# Side-chain swaps in a minibinder against a haloarchaeal YtkA-like protein

A tyrosine set between two acidic residues on a short helix was the most distinctive feature of the site on the target, a YtkA-like domain-containing protein from Haloarculaceae. The site also included a strand near the end of the chain and several more glutamates. The starting design, an 81-residue minibinder, faced this surface mainly with its third and fourth strands and its helix.

Target sequence: MKRRSLLSLSVLLIQFAGCSTETDPDVAEDIFVVLDNESPEQATVAVSVVTGDSSVFEGETAVNPSNRKNVYPGITDTGDYTLTISLGDGREQEYPFNIEEYDLRMGSNIIVSINQTEIEFSIQE

Starting binder sequence: MELLEIVYAENDKYIFKVYLYYYEKNGRDYILVVTYRIDKNEPDGKEEEIRVRKYRADKKGEIPERLRRRTNELLEYLLAQ

The two are predicted to dock like this:
């Protein structure tokens, strides 16, 4: 029962005959990982980013309770990646993601939300 | 999962549809954004899923304004290809 759903007909027909270059499109924002520790305990977080058989980034850091820390894996190419988050308490979770030209152009953050029971992944701007 | 909005765009070759769904998990609010492409030259009108992203929302059942802007920007980018 989805009567609370708002199916908005936001139809915007956009047709371009050419390329638009009036903005600053080549200033890419970084692709980075936000470690958001939502637990009352310090989290020791190992971060691994791979593409295919190649390691792009490996690092480990501690994040204080209720705090955030950014990790910059240096992603500069399109493709399919896997982010692996490993905690000092033994929890580990993989997050497959893909980077398209649009993502490199506009930037994107992967949010890693950590609490006492879960590791969750999402995108934030 | 609740469908909040569908956004459309098209050029001579393609129609793009972006579906924005709301859901809650573990006390957090999310928007799932699924983009489909329809090739106008294909006789069956098949919708091809070309992009899926999960975003944090700021409020229950609400699409963040920055995500609305990014969705329109994505559509402009796709139409220019």

All structures and binding effects described here were predicted by computation, and none was measured in a laboratory. Each step applied one or more swaps to the current lead, the best-ranked binder up to that point. Target residues are identified as such, and all others belong to the binder.

## The first strand and the helix

Step 1 applied p.Glu5Arg/p.Arg66Met/p.Tyr77Leu to the starting design. Glu5, on the first strand, had rested against target Ser8, while the helix residues Arg66 and Tyr77 had touched target Glu125 and Tyr102, respectively. The variant ranked far worse and was dropped. It could not be placed reliably on the target. Removing a positive charge near a glutamate, or a ring beside the tyrosine, may have contributed, but the swaps were not tested separately.

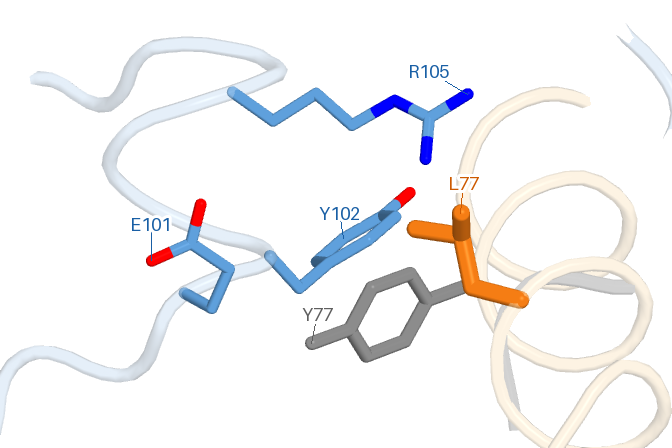
The p.Tyr77Leu variant laid onto the earlier pose, with the old side chain in gray, the new one in orange, and target Glu101, Tyr102 and Arg105 in blue. Each close-up shows one of several predicted models, with close polar atoms joined by dashes; only those that persist from model to model count as bonds in the text.

Step 2, p.Ala9Trp, changed a first-strand residue that had no persistent contact with the target. The predicted effect was strongly negative, so the starting design remained the current lead. No dependable binding mode emerged. The contacts did not explain this, although the bulky indole may have fitted poorly in the space of a methyl group.

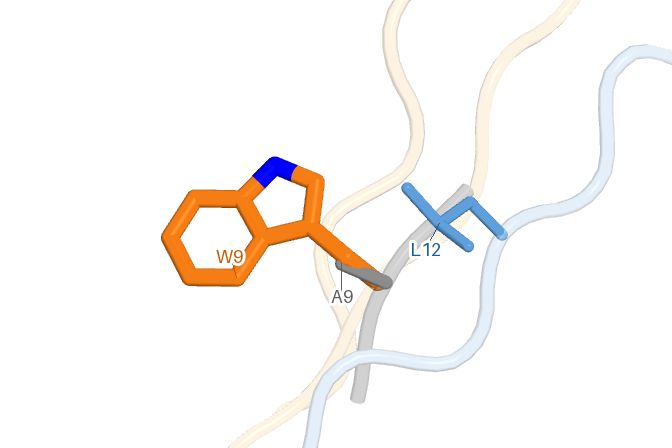
The p.Ala9Trp variant laid onto the earlier pose, with target Leu12.

## The fourth strand

In step 3, p.Tyr55Phe removed the hydroxyl from a ring that had lain against target Ile123. The variant ranked better and became the current lead. The binder shifted, and Phe55 touched both Ile123 and Glu125 of the target. A plain hydrophobic ring probably suited the isoleucine's surroundings because it offered the same packing without a polar group that had to shed water.

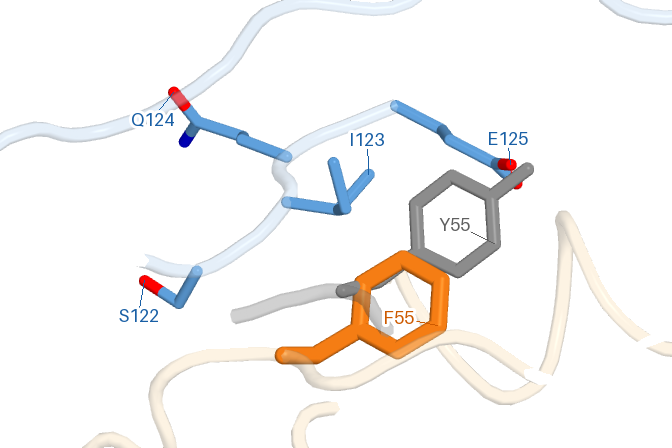
The p.Tyr55Phe swap beside target Ser122, Ile123, Gln124 and Glu125.

Step 4 introduced p.Arg51Pro. Arg51 had formed salt bridges with target Glu100 and Asp103 and leaned on target Tyr102. The variant underperformed badly in silico and was discarded, having yielded no credible complex. Proline lacks both the positive charge and the backbone amide hydrogen, so it may have distorted the strand as well as removing the salt bridges.

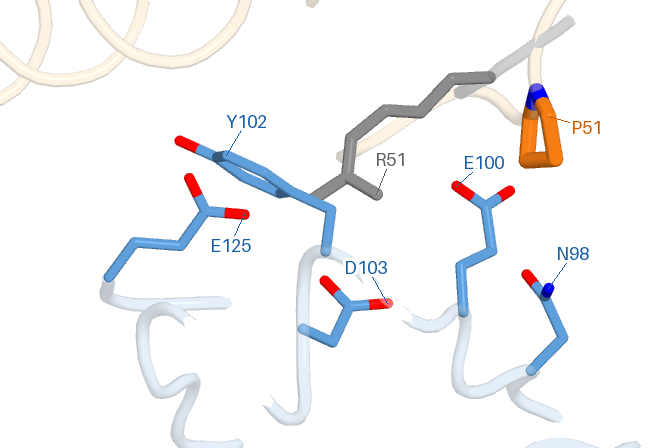
The p.Arg51Pro variant laid onto the earlier pose, with target Glu100, Tyr102 and Asp103.

Step 5 tested p.Lys54His. Lys54 had hydrogen-bonded to the backbone of target Phe121, touched target Ser122 and paired backbone to backbone with target Ile123. The swap was predicted to be neutral and was not kept. His54 retained only the backbone pairing. Nearby, Lys25 lost its salt bridge to target Glu120, and Asn26 settled against that glutamate. The main-chain bond, which either residue could supply, appeared to matter more here than the lysine side chain.

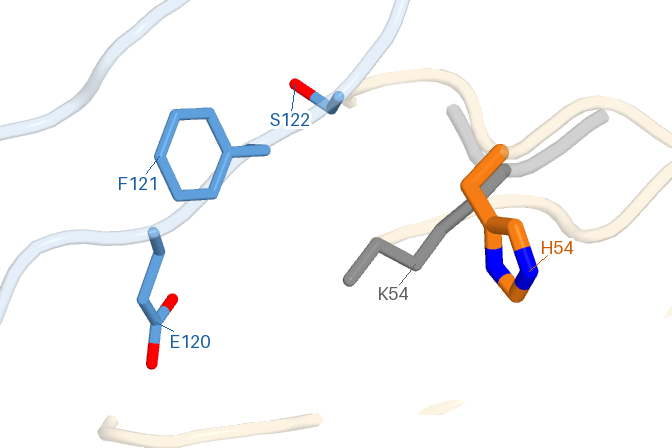
The p.Lys54His swap with target Glu120, Phe121 and Ser122.

## The middle of the helix and the sheet

Step 6, p.Arg70Ala, shortened a helix residue that had hydrogen-bonded to the backbone of target Met106 and Gly107 and lain against target Met106 and Glu125. This variant was predicted to bind more weakly, and the current lead was unchanged. Its placement on the target was uncertain. Arginine can reach backbone carbonyls and donate hydrogen bonds to them, and alanine's inability to do either was the likely cause.

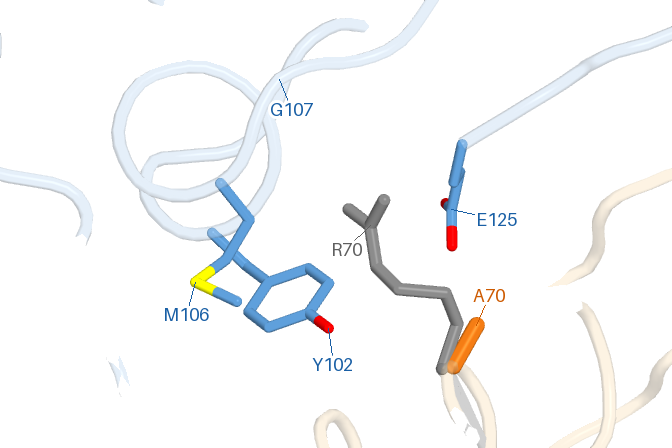
The p.Arg70Ala variant laid onto the earlier pose, with target Tyr102, Met106, Gly107 and Glu125.

Step 7 combined p.Tyr30Ile/p.Arg70Tyr/p.Leu79Met. Tyr30, on the third strand, had touched target Ser122, Arg70 had engaged target Met106, Gly107 and Glu125, and the helix residue Leu79 had no regular partner. The set was predicted to be highly deleterious and was rejected. No well-defined complex was obtained. Losing Arg70 plausibly contributed, as in step 6, but the share of each swap was unknown.

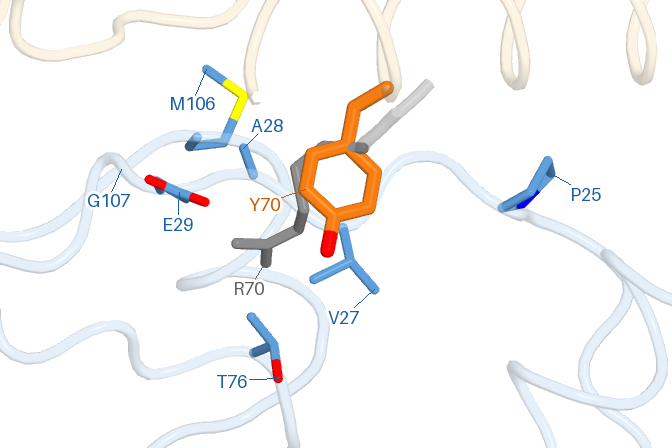
The p.Arg70Tyr swap, with target residues including Val27, Glu29, Met106 and Gly107.

Step 8 comprised p.Asn26His/p.Arg53Gln/p.Glu76Met. The loop residue Asn26 had touched target Glu118 and hydrogen-bonded to target Glu120. Arg53, on the fourth strand, had bonded to the backbone of target Asn98 and formed a salt bridge with target Asp103, whereas Glu76 in the helix had no lasting contact. The variant ranked far worse and was set aside, with no reliable pose to examine. Neutralizing the partner of target Asp103 was one possible cause.

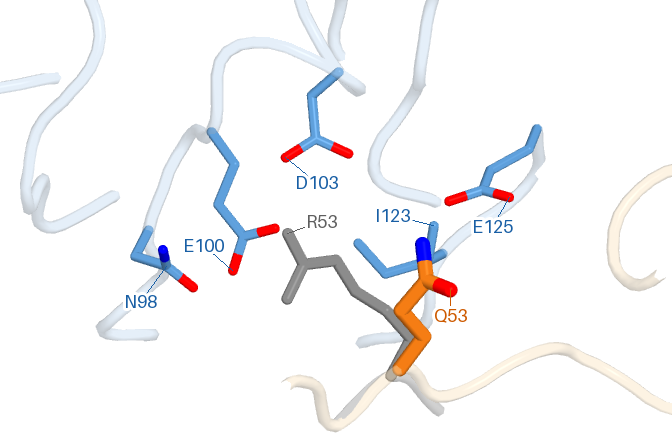
The p.Arg53Gln variant laid onto the earlier pose, with target Asn98, Asp103 and Ile123.

In step 9, p.Ile50His replaced a fourth-strand residue that had only grazed target Glu100. The predicted effect was negative, and Ile50 was retained. His50 made no sustained target contact, and the backbone of Leu74 lost its hydrogen bond to target Tyr102. Because β-branched residues favor strands, isoleucine may have supported the interface indirectly by steadying the sheet next to Arg51.

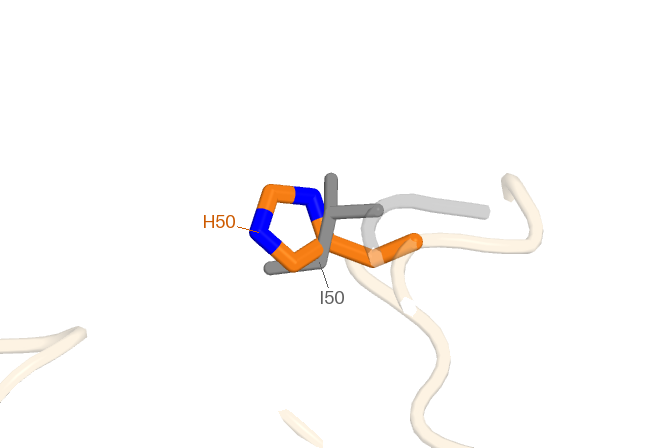
The p.Ile50His swap, with no target residue close enough to be drawn.

## The helix face at target Tyr102 and the third strand

Step 10 made the swap p.Leu74Tyr. Leu74 had sat against target Tyr102 and hydrogen-bonded to it through the binder backbone. The variant outperformed the current lead by a wide margin in silico and replaced it. In a shifted pose, Tyr74 still lay against target Tyr102 and now hydrogen-bonded to target Glu100. Tyrosine probably suited this spot because it offered a ring to the aromatic neighbor and a hydroxyl to the carboxylate.

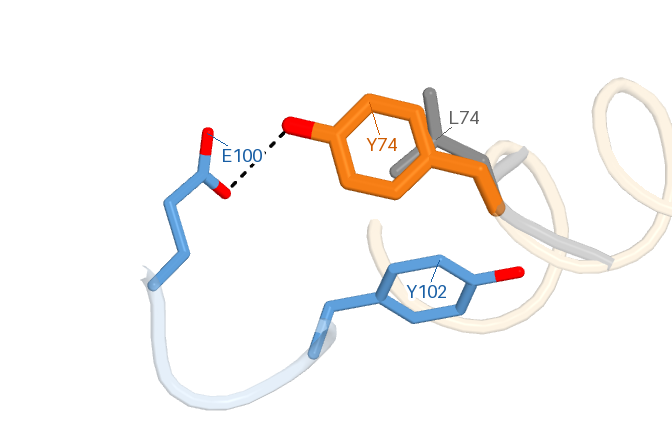
The p.Leu74Tyr swap with target Glu100 and Tyr102, the old binder laid onto the new pose.

Step 11, p.Arg28Asn, altered a third-strand residue that had formed a salt bridge with target Glu38. It was predicted to be deleterious and was not adopted. Asn28 found no stable partner on the target, presumably because the short, neutral amide had neither the reach nor the charge to hold the glutamate.

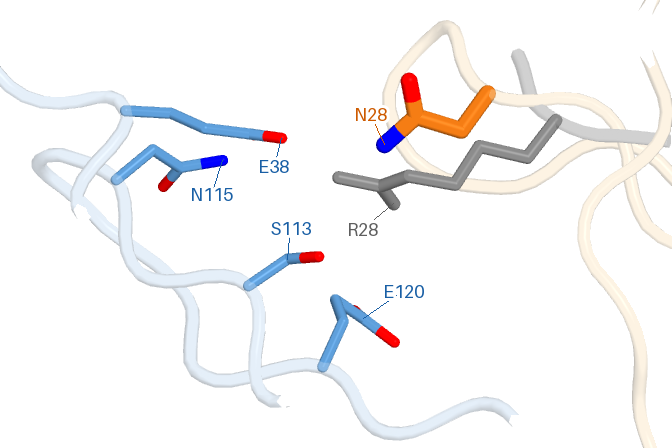
The p.Arg28Asn swap with target Glu38, Ser113, Asn115 and Glu120.

Step 12 applied p.Met1Glu/p.Phe55Tyr/p.Tyr74Leu. Met1 had no persistent contact, Phe55 had touched target Ile123 and Glu125, and Tyr74 had engaged target Glu100 and Tyr102. The variant ranked worse, leaving the current lead in place. Glu1 stayed free of the target, and Tyr55 added a hydrogen bond to target Glu125. Leu74 touched target Tyr102 but made no bond to target Glu100, while Arg66 and Arg70 lost their bonds to the backbone of target Glu125. The result was consistent with undoing two favorable swaps, and it showed that a new hydrogen bond need not mean a net gain.

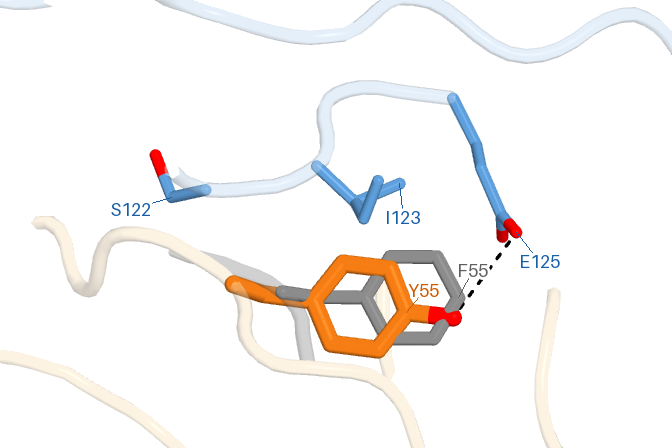
The p.Phe55Tyr swap with target Ser122, Ile123 and Glu125.

## Contacts around the end of the target chain

Step 13 brought together p.Phe55His/p.Arg56Tyr/p.Arg70Asn. Phe55 had rested on target Ile123 and Glu125, and its strand neighbor Arg56 had bonded to target Ser113 and touched target Ser122. Arg70 had hydrogen-bonded to the backbone of target Met106, Gly107 and Glu125. The variant was predicted to bind much more weakly and was dropped.

His55 kept the packing and bonded to the backbone of target Ile123, while Tyr56 bonded to target Ser113 and touched target Ile111. Asn70 retained only a bond from its own backbone to target Tyr102. Elsewhere, Arg28 and Tyr74 gained contacts, while Asn26 and Tyr30 lost some. The missing Arg70 side chain was again a plausible cause, though it was not isolated here.

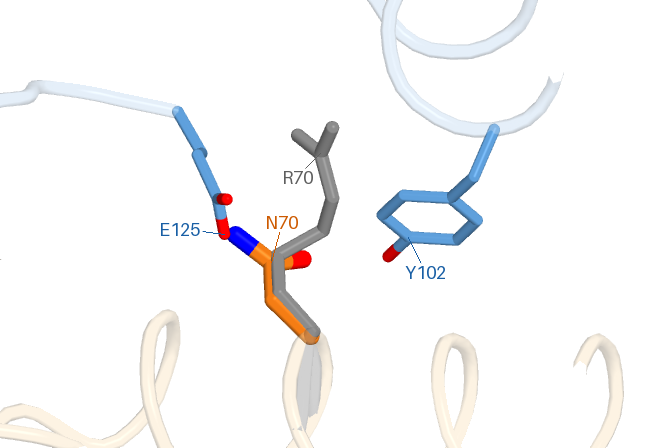
The p.Arg70Asn swap with target Tyr102 and Glu125, the old binder laid onto the new pose.

## The helix and the surroundings of the interface

In step 14, p.Glu76Leu changed a helix residue with no lasting target contact. The variant ranked about level with the current lead and was not carried forward. Leu76 did not engage the target either, although Arg70 gained a hydrogen bond to target Tyr102. The position seemed to accept an acidic or a hydrophobic side chain because it lay outside the interface.

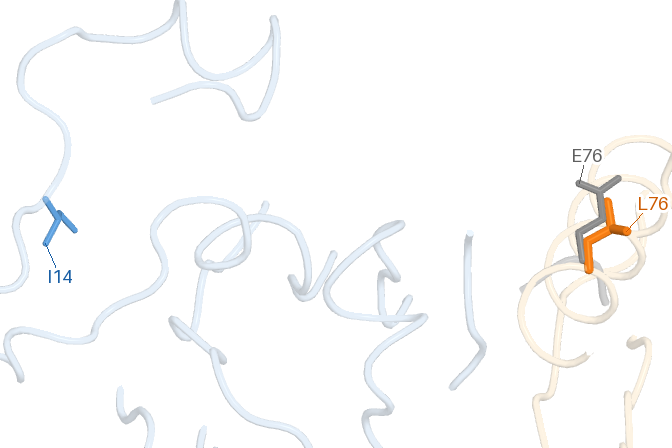
The p.Glu76Leu swap with target Ile14.

Step 15 introduced p.Val18Ile/p.Asn41Asp/p.Thr71Lys in the second strand, a loop and the helix, respectively. None of the old residues had touched the target consistently. The combination was predicted to be beneficial and became the current lead. The new residues also lacked regular contacts, but Arg28 gained a salt bridge to target Glu118, Arg70 bonded to target Tyr102, and Tyr74 closed against target Glu100. Tyr30 and Lys54 drew away from target Ser122, and Arg56 lost its bond to target Ser113. Any benefit was probably indirect, perhaps through internal packing or helix stability, and could not be assigned to one swap.

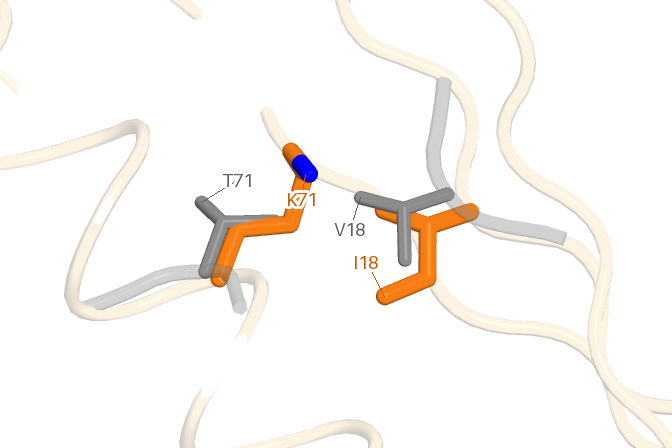
The p.Val18Ile and p.Thr71Lys swaps, with no target residue near enough to be drawn.

Step 16 tested p.Tyr74His. Tyr74 had hydrogen-bonded to target Glu100 and lain against both that residue and target Tyr102. The predicted effect was large and negative, so tyrosine stayed. The binder shifted, and His74 merely brushed target Glu100. Salt bridges from Arg51 to target Asp103 and from Arg28 to target Glu118 disappeared, although Lys25 formed one with target Glu120. An aromatic ring alone appeared insufficient, since the smaller, more polar histidine lacked both tyrosine's reach and the packing that even leucine had provided.

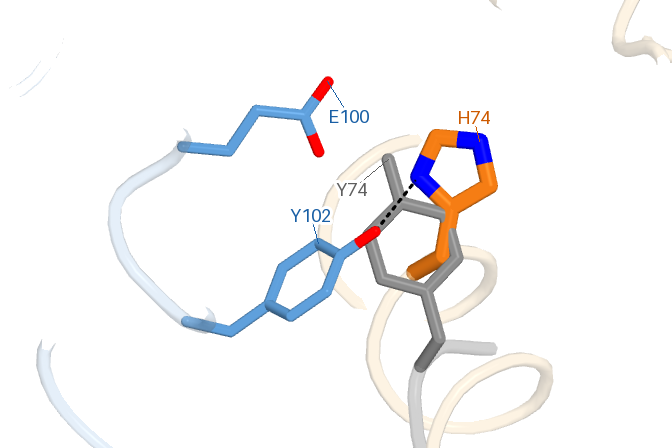
The p.Tyr74His swap with target Glu100 and Tyr102.

Step 17 consisted of p.Arg28Ser/p.Tyr74Lys/p.Tyr77Met. Arg28 had formed salt bridges with target Glu38 and Glu118, Tyr74 had engaged target Glu100 and Tyr102, and Tyr77 had lain against target Tyr102 and Arg105. The variant underperformed severely in silico and was rejected. No trustworthy arrangement on the target was found. The outcome agreed with the single swaps at positions 28 and 74, but the contribution of Tyr77 remained unresolved.

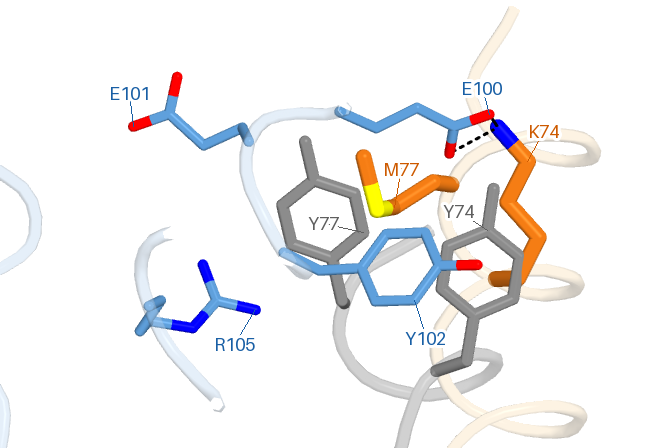
The p.Tyr74Lys and p.Tyr77Met swaps with target Glu100, Glu101, Tyr102 and Arg105.

Step 18, p.Glu62Val, replaced a loop residue that had no regular partner on the target. The predicted effect was neutral, and the current lead was retained. Val62 likewise made no lasting contact, which suggested that this side chain had little part in recognition.

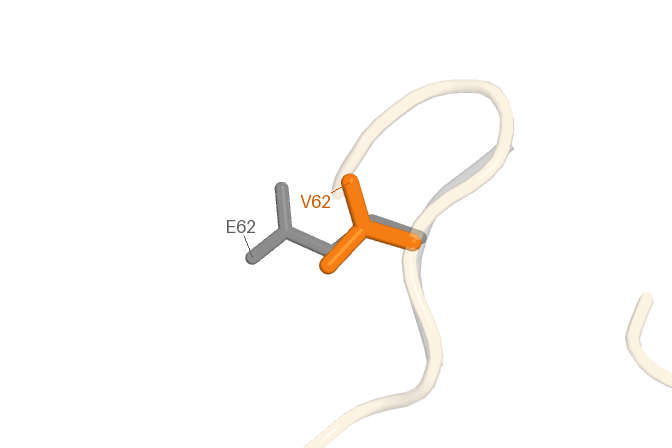
The p.Glu62Val swap, with no target residue close enough to be shown.

## The whole interface

The best design overall came from step 15 and carried p.Val18Ile/p.Asn41Asp/p.Tyr55Phe/p.Thr71Lys/p.Leu74Tyr. It ranked far better than the starting design, and its interface was predicted with confidence.

Final binder sequence: MELLEIVYAENDKYIFKIYLYYYEKNGRDYILVVTYRIDKDEPDGKEEEIRVRKFRADKKGEIPERLRRRKNEYLEYLLAQ

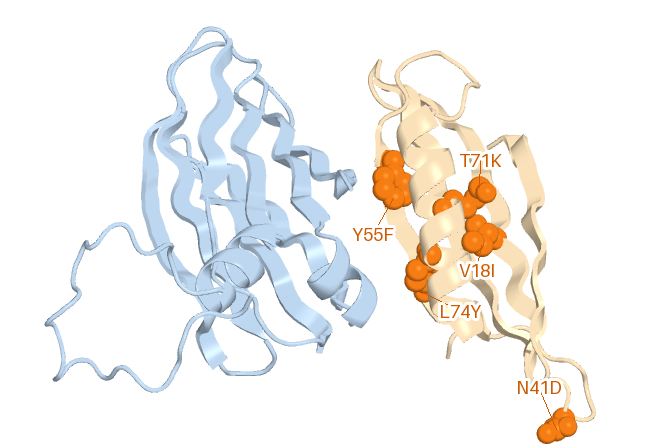
The final complex, with the target in pale blue, the binder in pale orange and the side chains that differ from the start as orange spheres.

The predictions favored a binder that met target Tyr102 with aromatic side chains on its helix. The clearest preference was for tyrosine at position 74, where it could lie against that ring and bond to target Glu100, and both leucine and histidine ranked well below it. Tyr77 covered target Tyr102 and Arg105, but was never changed alone. Along the fourth strand, the favored arrangement was backbone pairing between position 54 and target Ile123, with lysine or histidine tolerated there, and a nonpolar phenylalanine ring at position 55.

Around these contacts, the predictions favored long, positively charged side chains. Arg28 paired with target Glu38 and Glu118, and Arg51 with target Glu100, Asp103 and Glu125, while Arg70 reached target Tyr102 and the backbone of target Gly107. Arg53 and Arg66 fitted the same pattern, although they were changed only in combination. The changes to avoid were shortening or neutralizing these arginines, placing proline at position 51, and assuming that a position with little target contact was free to vary. Positions 62 and 76 tolerated the swaps tried, but tryptophan at position 9 and histidine at position 50 were both predicted to weaken binding.